# Design review: a minibinder for a DUF6221 family protein

The target is a DUF6221 family protein from Streptomyces hydrogenans.

Target sequence: MTGSEPAVSGIQEIFDFVSAQLDEDAKLATAVPPGPWAAGTGHADIPASQNTEAALHNARHTPSRVLAEVAFKRSVLEVYRPKPHRLHPDAEIPRMLRLLAAPYAEQPGYQEDWKP

Starting binder: SDREEVIELLREAIAELRKRAEETGEPKYSESAETLSKIREKLKAGGKMSLEDFYAYTQAYLKLDEDGDELPPEFLKILELLWIIIQSQ

All structures and binding changes here are computed, not measured.

## Design 1

The substitution p.Leu79Trp enlarges a binder helix 4 residue resting on target Val79, Tyr80 and Met96. If it is applied, predicted binding goes down. Tryptophan keeps those neighbors and adds target Val76, but binder Tyr55 leaves target Phe72, so the bulk may disturb packing elsewhere.

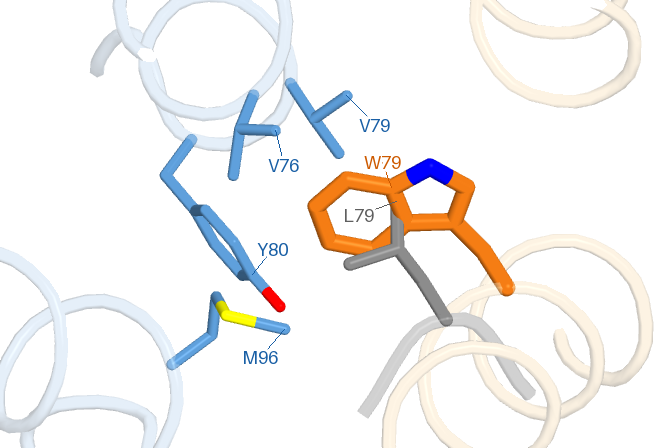
Here p.Leu79Trp is shown with target Val76, Val79, Tyr80 and Met96, the old side chain gray, the new orange and the target blue. Only one of the repeated predictions is pictured each time, with dashes for its possible hydrogen bonds; only those that persist from model to model count as bonds in the text.

## Design 2

Binder Tyr55, in helix 3, lies against target Phe72. With p.Tyr55Val, predicted affinity roughly matches the template, still the starting binder. Valine also reaches Phe72, suggesting that the ring is dispensable.

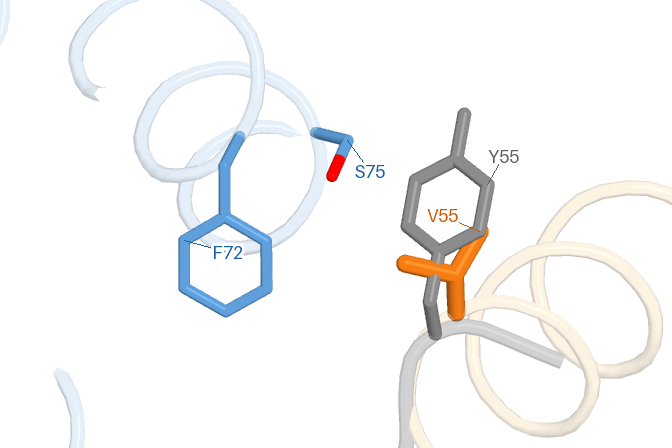
The site of p.Tyr55Val, with target Phe72 and Ser75.

## Design 3

Binder Leu62, in helix 3, sits against target Ser75, Glu78 and Val79. The call for p.Leu62Tyr is that predicted binding is sharply down. No reliable complex emerges, perhaps because the ring cannot fit against the target helix.

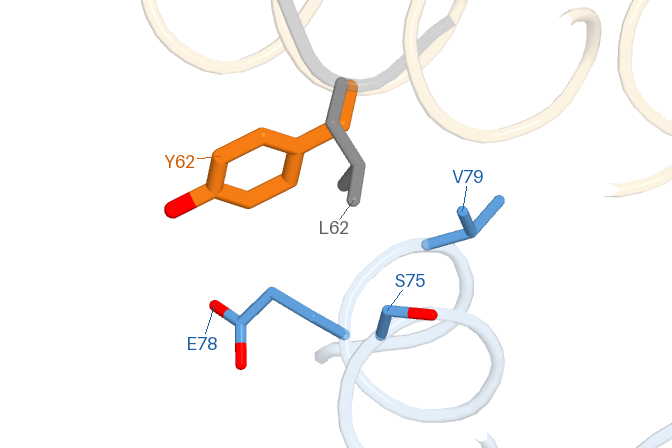
The site of p.Leu62Tyr, with target Ser75, Glu78 and Val79.

## Design 4

This design combines p.Tyr55Pro, p.Gln59Leu, p.Tyr61Trp and p.Leu76Ile. The original residues respectively meet target Phe72, Ser75 (faintly), Val79 and Tyr80. If all are applied, predicted binding drops steeply. The binder's placement becomes uncertain, and no single substitution can be blamed.

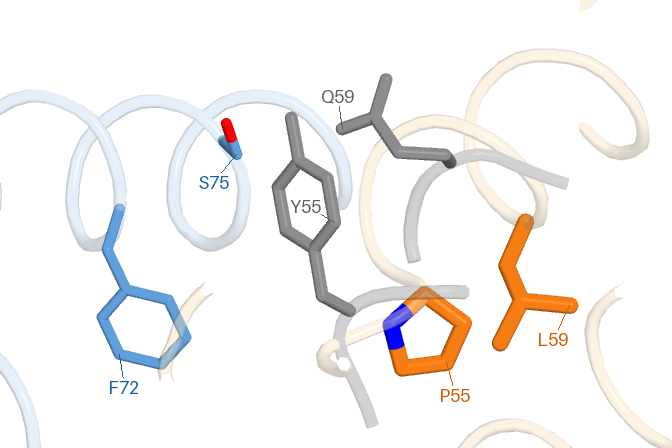
The sites of p.Tyr55Pro and p.Gln59Leu, with target Phe72 and Ser75.

## Design 5

Here p.Thr58Ala, p.Leu62Val and p.Leu79Ala shorten side chains that together cover target Ser75, Glu78, Val79, Tyr80 and Met96, while p.Glu80Tyr replaces one grazing target Tyr80, Arg95 and Met96. Predicted affinity falls far below the template. No dependable arrangement appears, possibly because too much packing is removed at once.

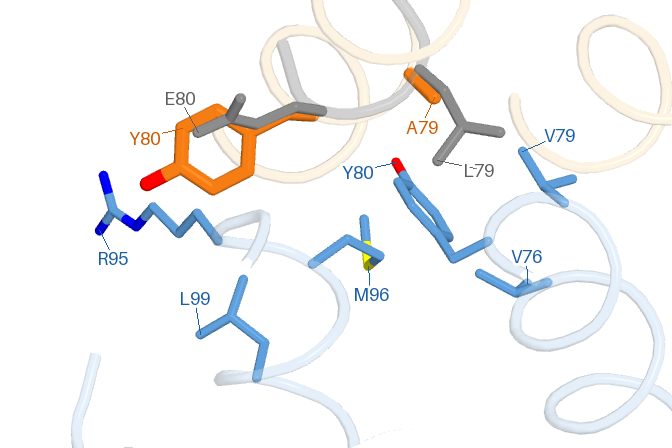
Substitutions p.Leu79Ala and p.Glu80Tyr, overlaid on the earlier pose, near target Val79, Tyr80, Arg95 and Met96.

## Design 6

Binder Leu76, in helix 4, leans on target Tyr80. For p.Leu76Gln, the prediction is that binding is up. Glutamine retains that contact and hydrogen-bonds to the backbone of target Val79, which leucine's side chain cannot do and which probably explains the gain. This becomes the template.

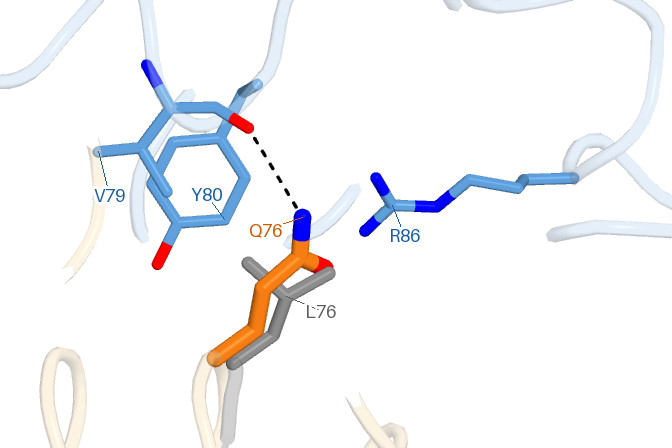
The site of p.Leu76Gln, with target Val79, Tyr80 and Arg86.

## Design 7

The substitutions are p.Tyr61Met, p.Asp65Ile, p.Glu70Asp and p.Leu79Glu. Binder Tyr61 and Leu79 cover target Val79, Asp65 forms a salt bridge with target Lys83, and the loop residue Glu70 brushes target Arg86. If these are applied, predicted binding plunges. The complex is poorly defined; removing the bridge and putting charge into a hydrophobic contact are both plausible causes.

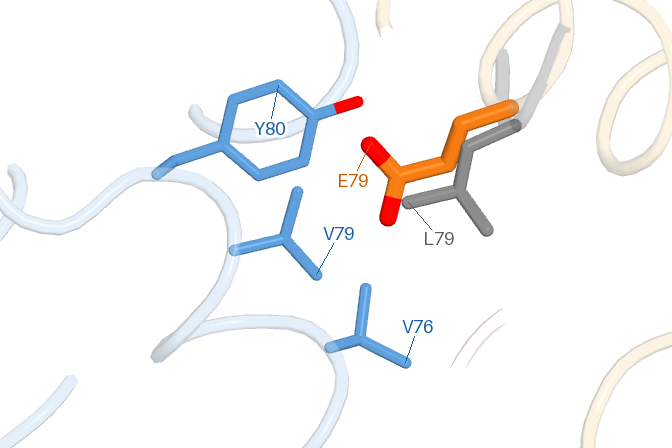
Substitution p.Leu79Glu, overlaid on the earlier pose, with target Val76, Val79 and Tyr80.

## Design 8

This design carries p.Tyr55Gln, p.Tyr61His, p.Glu70Lys and p.Gln76Ile, at positions touching target Phe72, Val79, Arg86 (lightly) and Val79 with Tyr80, respectively. Predicted affinity decreases greatly relative to the template. Binder Gln55, His61 and Ile76 keep their packing, but Lys70 has no steady partner, Thr58 leaves target Ser75, and the backbone hydrogen bond disappears. That last loss may contribute, though it is not isolated.

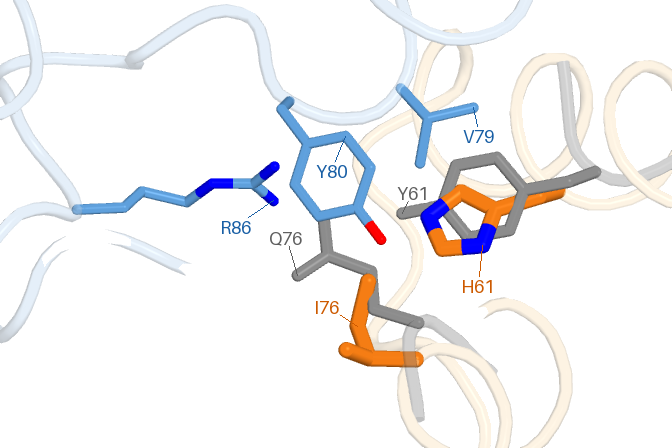
The sites of p.Gln76Ile and p.Tyr61His, with target Val79, Tyr80 and Arg86.

## Design 9

In helix 2, p.Leu36Phe and p.Arg40Tyr alter residues without lasting target contacts. In helix 4, p.Glu80Asp and p.Trp83Phe alter residues resting on target Arg95 and on target Phe72 and Met96, respectively. The call is that predicted binding is far down.

The helix 2 positions stay unengaged, binder Asp80 hydrogen-bonds to target Tyr80, and binder Phe54 gains target Met96. Binder Phe83 touches target Met96 and Leu99 but misses Phe72, so the smaller ring is one suspect.

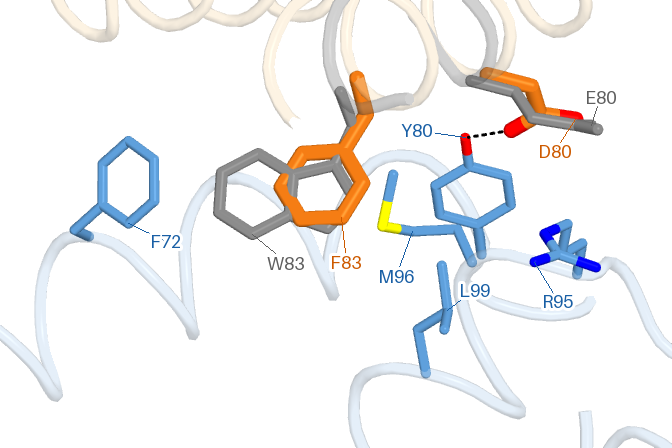
The sites of p.Trp83Phe and p.Glu80Asp, with target Phe72, Tyr80, Arg95, Met96 and Leu99.

## Design 10

Alone, p.Leu62Val trims the side chain lying on target Ser75, Glu78 and Val79. If it is applied, predicted binding stays about flat. Valine loses Ser75, and binder Gln76 loses its backbone hydrogen bond. New contacts from binder Leu51, Tyr55 and Thr58, to target Phe72, Ser75 and Val79 respectively, may compensate. The template keeps leucine.

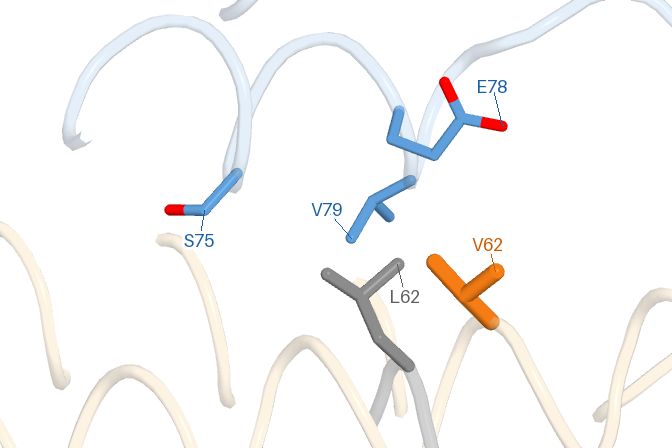
The site of p.Leu62Val, with target Ser75, Glu78 and Val79.

## Design 11

Here p.Tyr55Phe, p.Leu62Arg and p.Leu79Pro change packing against target Phe72, Ser75, Glu78, Val79 and Tyr80, and p.Asp65Glu lengthens the acid paired with target Lys83. Predicted affinity is much lower than the template's. No convincing complex forms. Proline could distort helix 4 and arginine could crowd position 62, but the effects are inseparable.

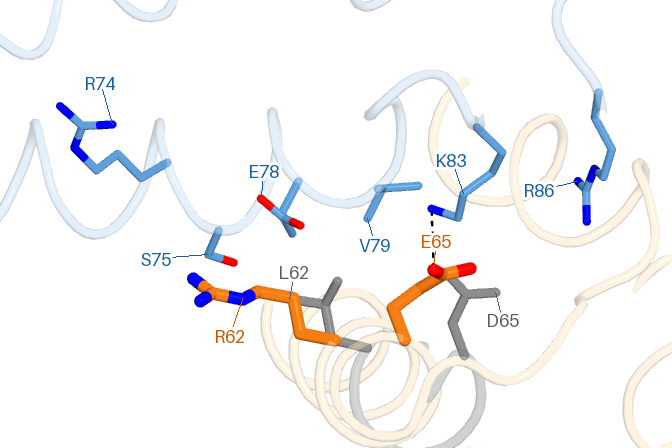
The sites of p.Leu62Arg and p.Asp65Glu, with target Glu78, Val79, Lys83 and Arg86.

## Design 12

Helix 3 receives p.Gln59His, p.Tyr61Gln, p.Leu62His and p.Asp65Val. In the template, binder Gln59 hydrogen-bonds to target Ser75, Tyr61 and Leu62 cover target Val79, and Asp65 pairs with target Lys83. The prediction is that binding is heavily down. The binder finds no clear position, perhaps because hydrophobic cover and charge pairing are disrupted together.

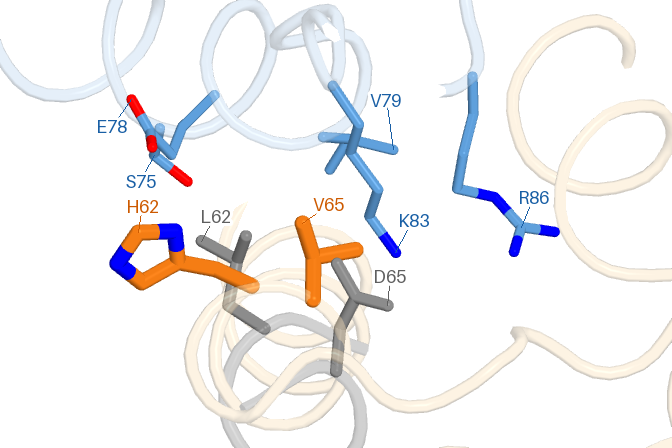
The sites of p.Leu62His and p.Asp65Val, with target Ser75, Glu78, Val79 and Lys83.

## Design 13

The substitution p.Tyr55Lys replaces a binder ring lying on target Phe72. If it is applied, predicted binding goes up. Lysine still meets Phe72, as tyrosine and valine do, so contacts alone do not explain the gain. Its positive charge may suit the aromatic ring. Lys55 joins Gln76 in the template.

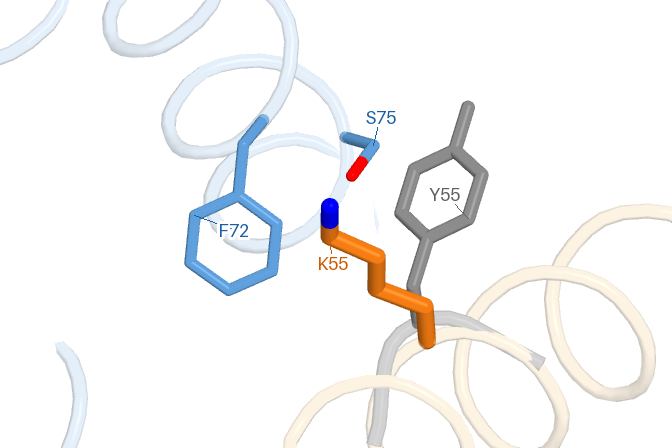
The site of p.Tyr55Lys, with target Phe72 and Ser75.

## Design 14

Binder Leu51, in the loop before helix 3, touches target Phe72. With p.Leu51Phe, predicted affinity decreases steeply relative to the template. The ring adds target Ala68 and Glu69, and binder Trp83 gains target Leu99 and Leu100. However, binder Lys55, Leu62 and Glu70 lose target Phe72, Ser75 and Arg86, respectively. With these neighbors, the ring seems to displace useful contacts.

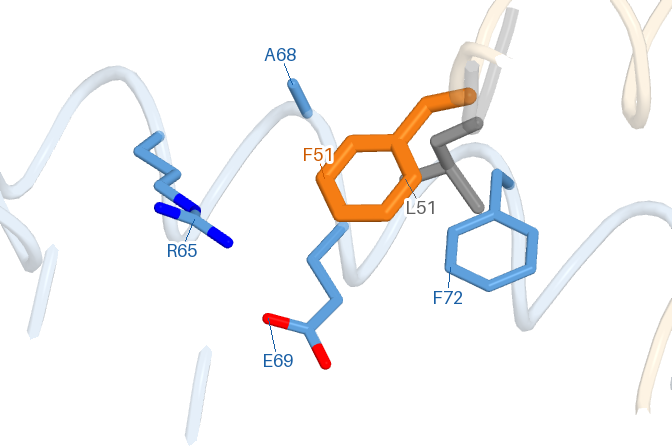
Substitution p.Leu51Phe, with the old binder overlaid on the new pose, beside target Arg65, Ala68, Glu69 and Phe72.

## Design 15

Binder Asp65 now forms salt bridges with target Lys83 and Arg86. The call for p.Asp65Lys is that predicted binding is sharply down. No trustworthy complex remains, probably because charge reversal turns attraction to this basic loop into repulsion.

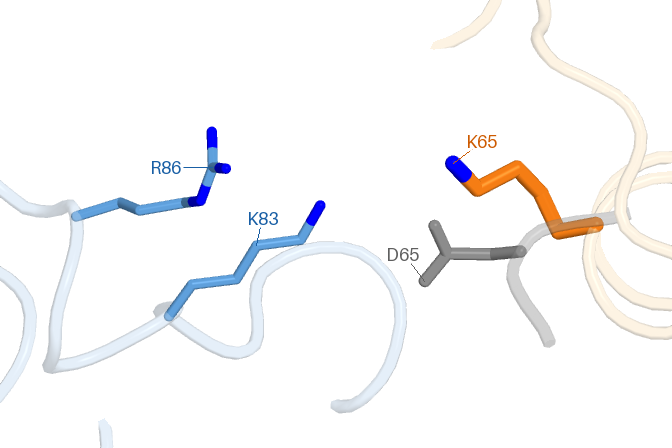
The site of p.Asp65Lys, with target Lys83 and Arg86.

## Design 16

This design combines p.Leu51Phe, p.Thr58Pro, p.Leu62Val and p.Leu82Ile. Binder Leu51 touches target Phe72, Thr58 meets target Ser75, Leu62 spans target Ser75, Glu78 and Val79, and Leu82, in helix 4, has no steady partner. If all are applied, predicted binding rises.

Binder Phe51 spreads over target Arg65, Ala68, Glu69 and Phe72. Pro58 covers target Ser75 and Val76, Val62 keeps target Glu78 and Val79, and Ile82 reaches target Phe72. Elsewhere, binder Lys55 gains target Ala71, Leu79 gains target Val76, and Gln76 moves its hydrogen bond to target Tyr80. Binder Phe54 and Glu70 release target Val76 and Arg86, respectively.

Since Phe51 alone is unfavorable and Val62 alone is neutral on an earlier template, the gain may reflect joint repacking. All four substitutions enter the template.

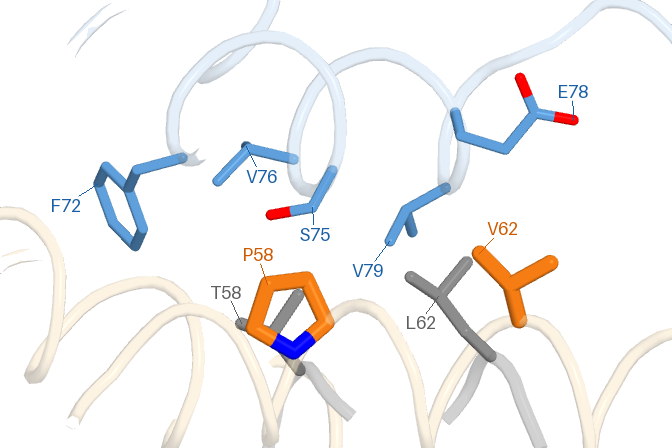
The sites of p.Leu62Val and p.Thr58Pro, with target Ser75, Val76, Glu78 and Val79.

## Design 17

Here p.Phe51Arg and p.Phe54Tyr alter rings on target Phe72, p.Pro58Ala alters the contact with target Ser75 and Val76, and p.Gln76Leu replaces the hydrogen-bond partner of target Tyr80. Predicted affinity ends far below the template.

The binder shifts. Its Arg51 forms a salt bridge with target Glu69, and Tyr54 adds target Val76, but Ala58 only skims the surface and Leu76 packs without hydrogen bonding. Binder Lys55 loses target Ala71 and Phe72, and Leu79 loses target Val76. The new bridge apparently cannot offset these losses.

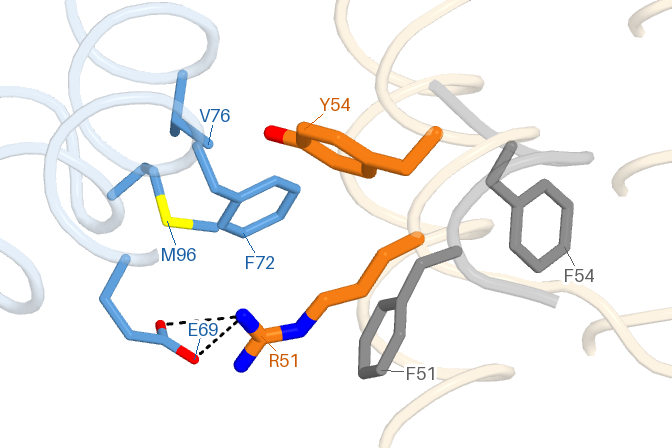
Substitutions p.Phe51Arg and p.Phe54Tyr, with the old binder overlaid on the new pose, beside target Glu69, Phe72 and Val76.

## Design 18

Binder Asp53, a loop residue, has no lasting target contact. For p.Asp53Glu, the prediction is that binding is far down. Glutamate is equally unengaged, so the effect is presumably indirect. Despite some new packing, binder Lys55 and Tyr61 lose target Ala71 and Val79 respectively, Gln76 loses its hydrogen bond, and binder Glu66 approaches the like-charged target Glu78.

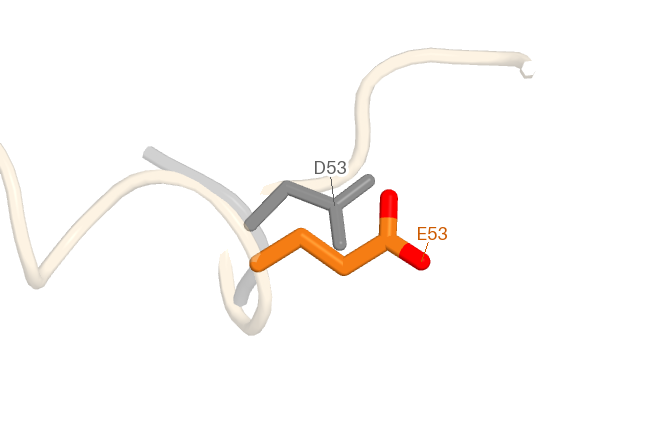
The site of p.Asp53Glu, with no target residue near enough to draw.

## Design 19

Binder Ile84, in helix 4, makes no steady target contact. If p.Ile84Lys is applied, predicted binding goes down. Lysine finds no partner either, suggesting another indirect effect. Some packing is gained, but binder Tyr61 and Val62 leave target Val79, Gln76 loses its hydrogen bond, and binder Glu66 again nears target Glu78.

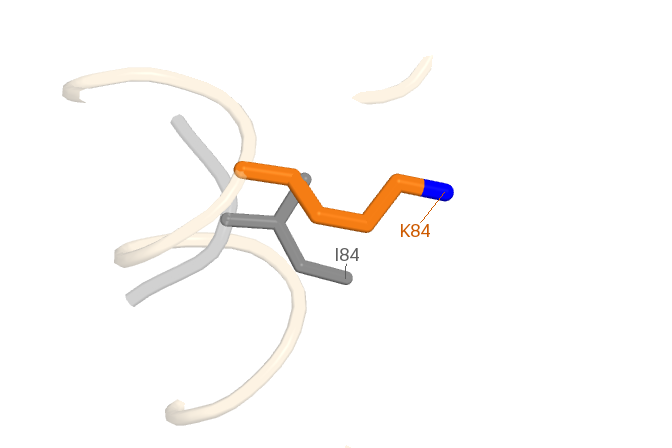
Substitution p.Ile84Lys, with the old binder overlaid on the new pose and no target residue near enough to draw.

## What the predictions favor

Design 16 is the best overall, with a confidently modelled interface and far better predicted binding than the start. It carries p.Leu51Phe, p.Tyr55Lys, p.Thr58Pro, p.Leu62Val, p.Leu76Gln and p.Leu82Ile.

Final binder: SDREEVIELLREAIAELRKRAEETGEPKYSESAETLSKIREKLKAGGKMSFEDFKAYPQAYVKLDEDGDELPPEFQKILELIWIIIQSQ

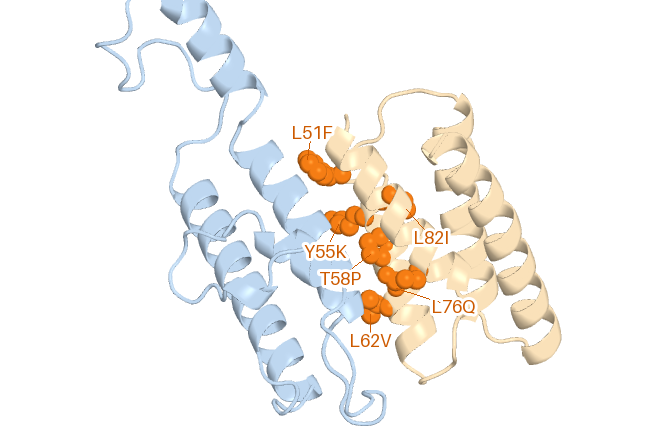
The final complex, with the target pale blue, the binder pale orange and substituted side chains as orange spheres.

The predictions favor surrounding target Phe72 with hydrophobic binder residues Phe51, Phe54, Ile82, Trp83 and Ile86, plus lysine at 55. Trp83 also reaches target Met96, Leu99 and Leu100. Phe51 is favored only alongside Pro58, Val62 and Ile82.

Along the same target helix, binder Pro58, Tyr61, Val62 and Leu79 cover the stretch from Ser75 to Tyr80, with modest aliphatic side chains preferred at 62 and 79. Polar support comes from a hydrogen-bonding glutamine at binder position 76 and aspartate at 65, facing target Lys83 and Arg86.

The predictions argue against large aromatics at binder positions 62 and 79, positive charge at 65, and treating noncontacting residues such as Asp53 and Ile84 as free to change.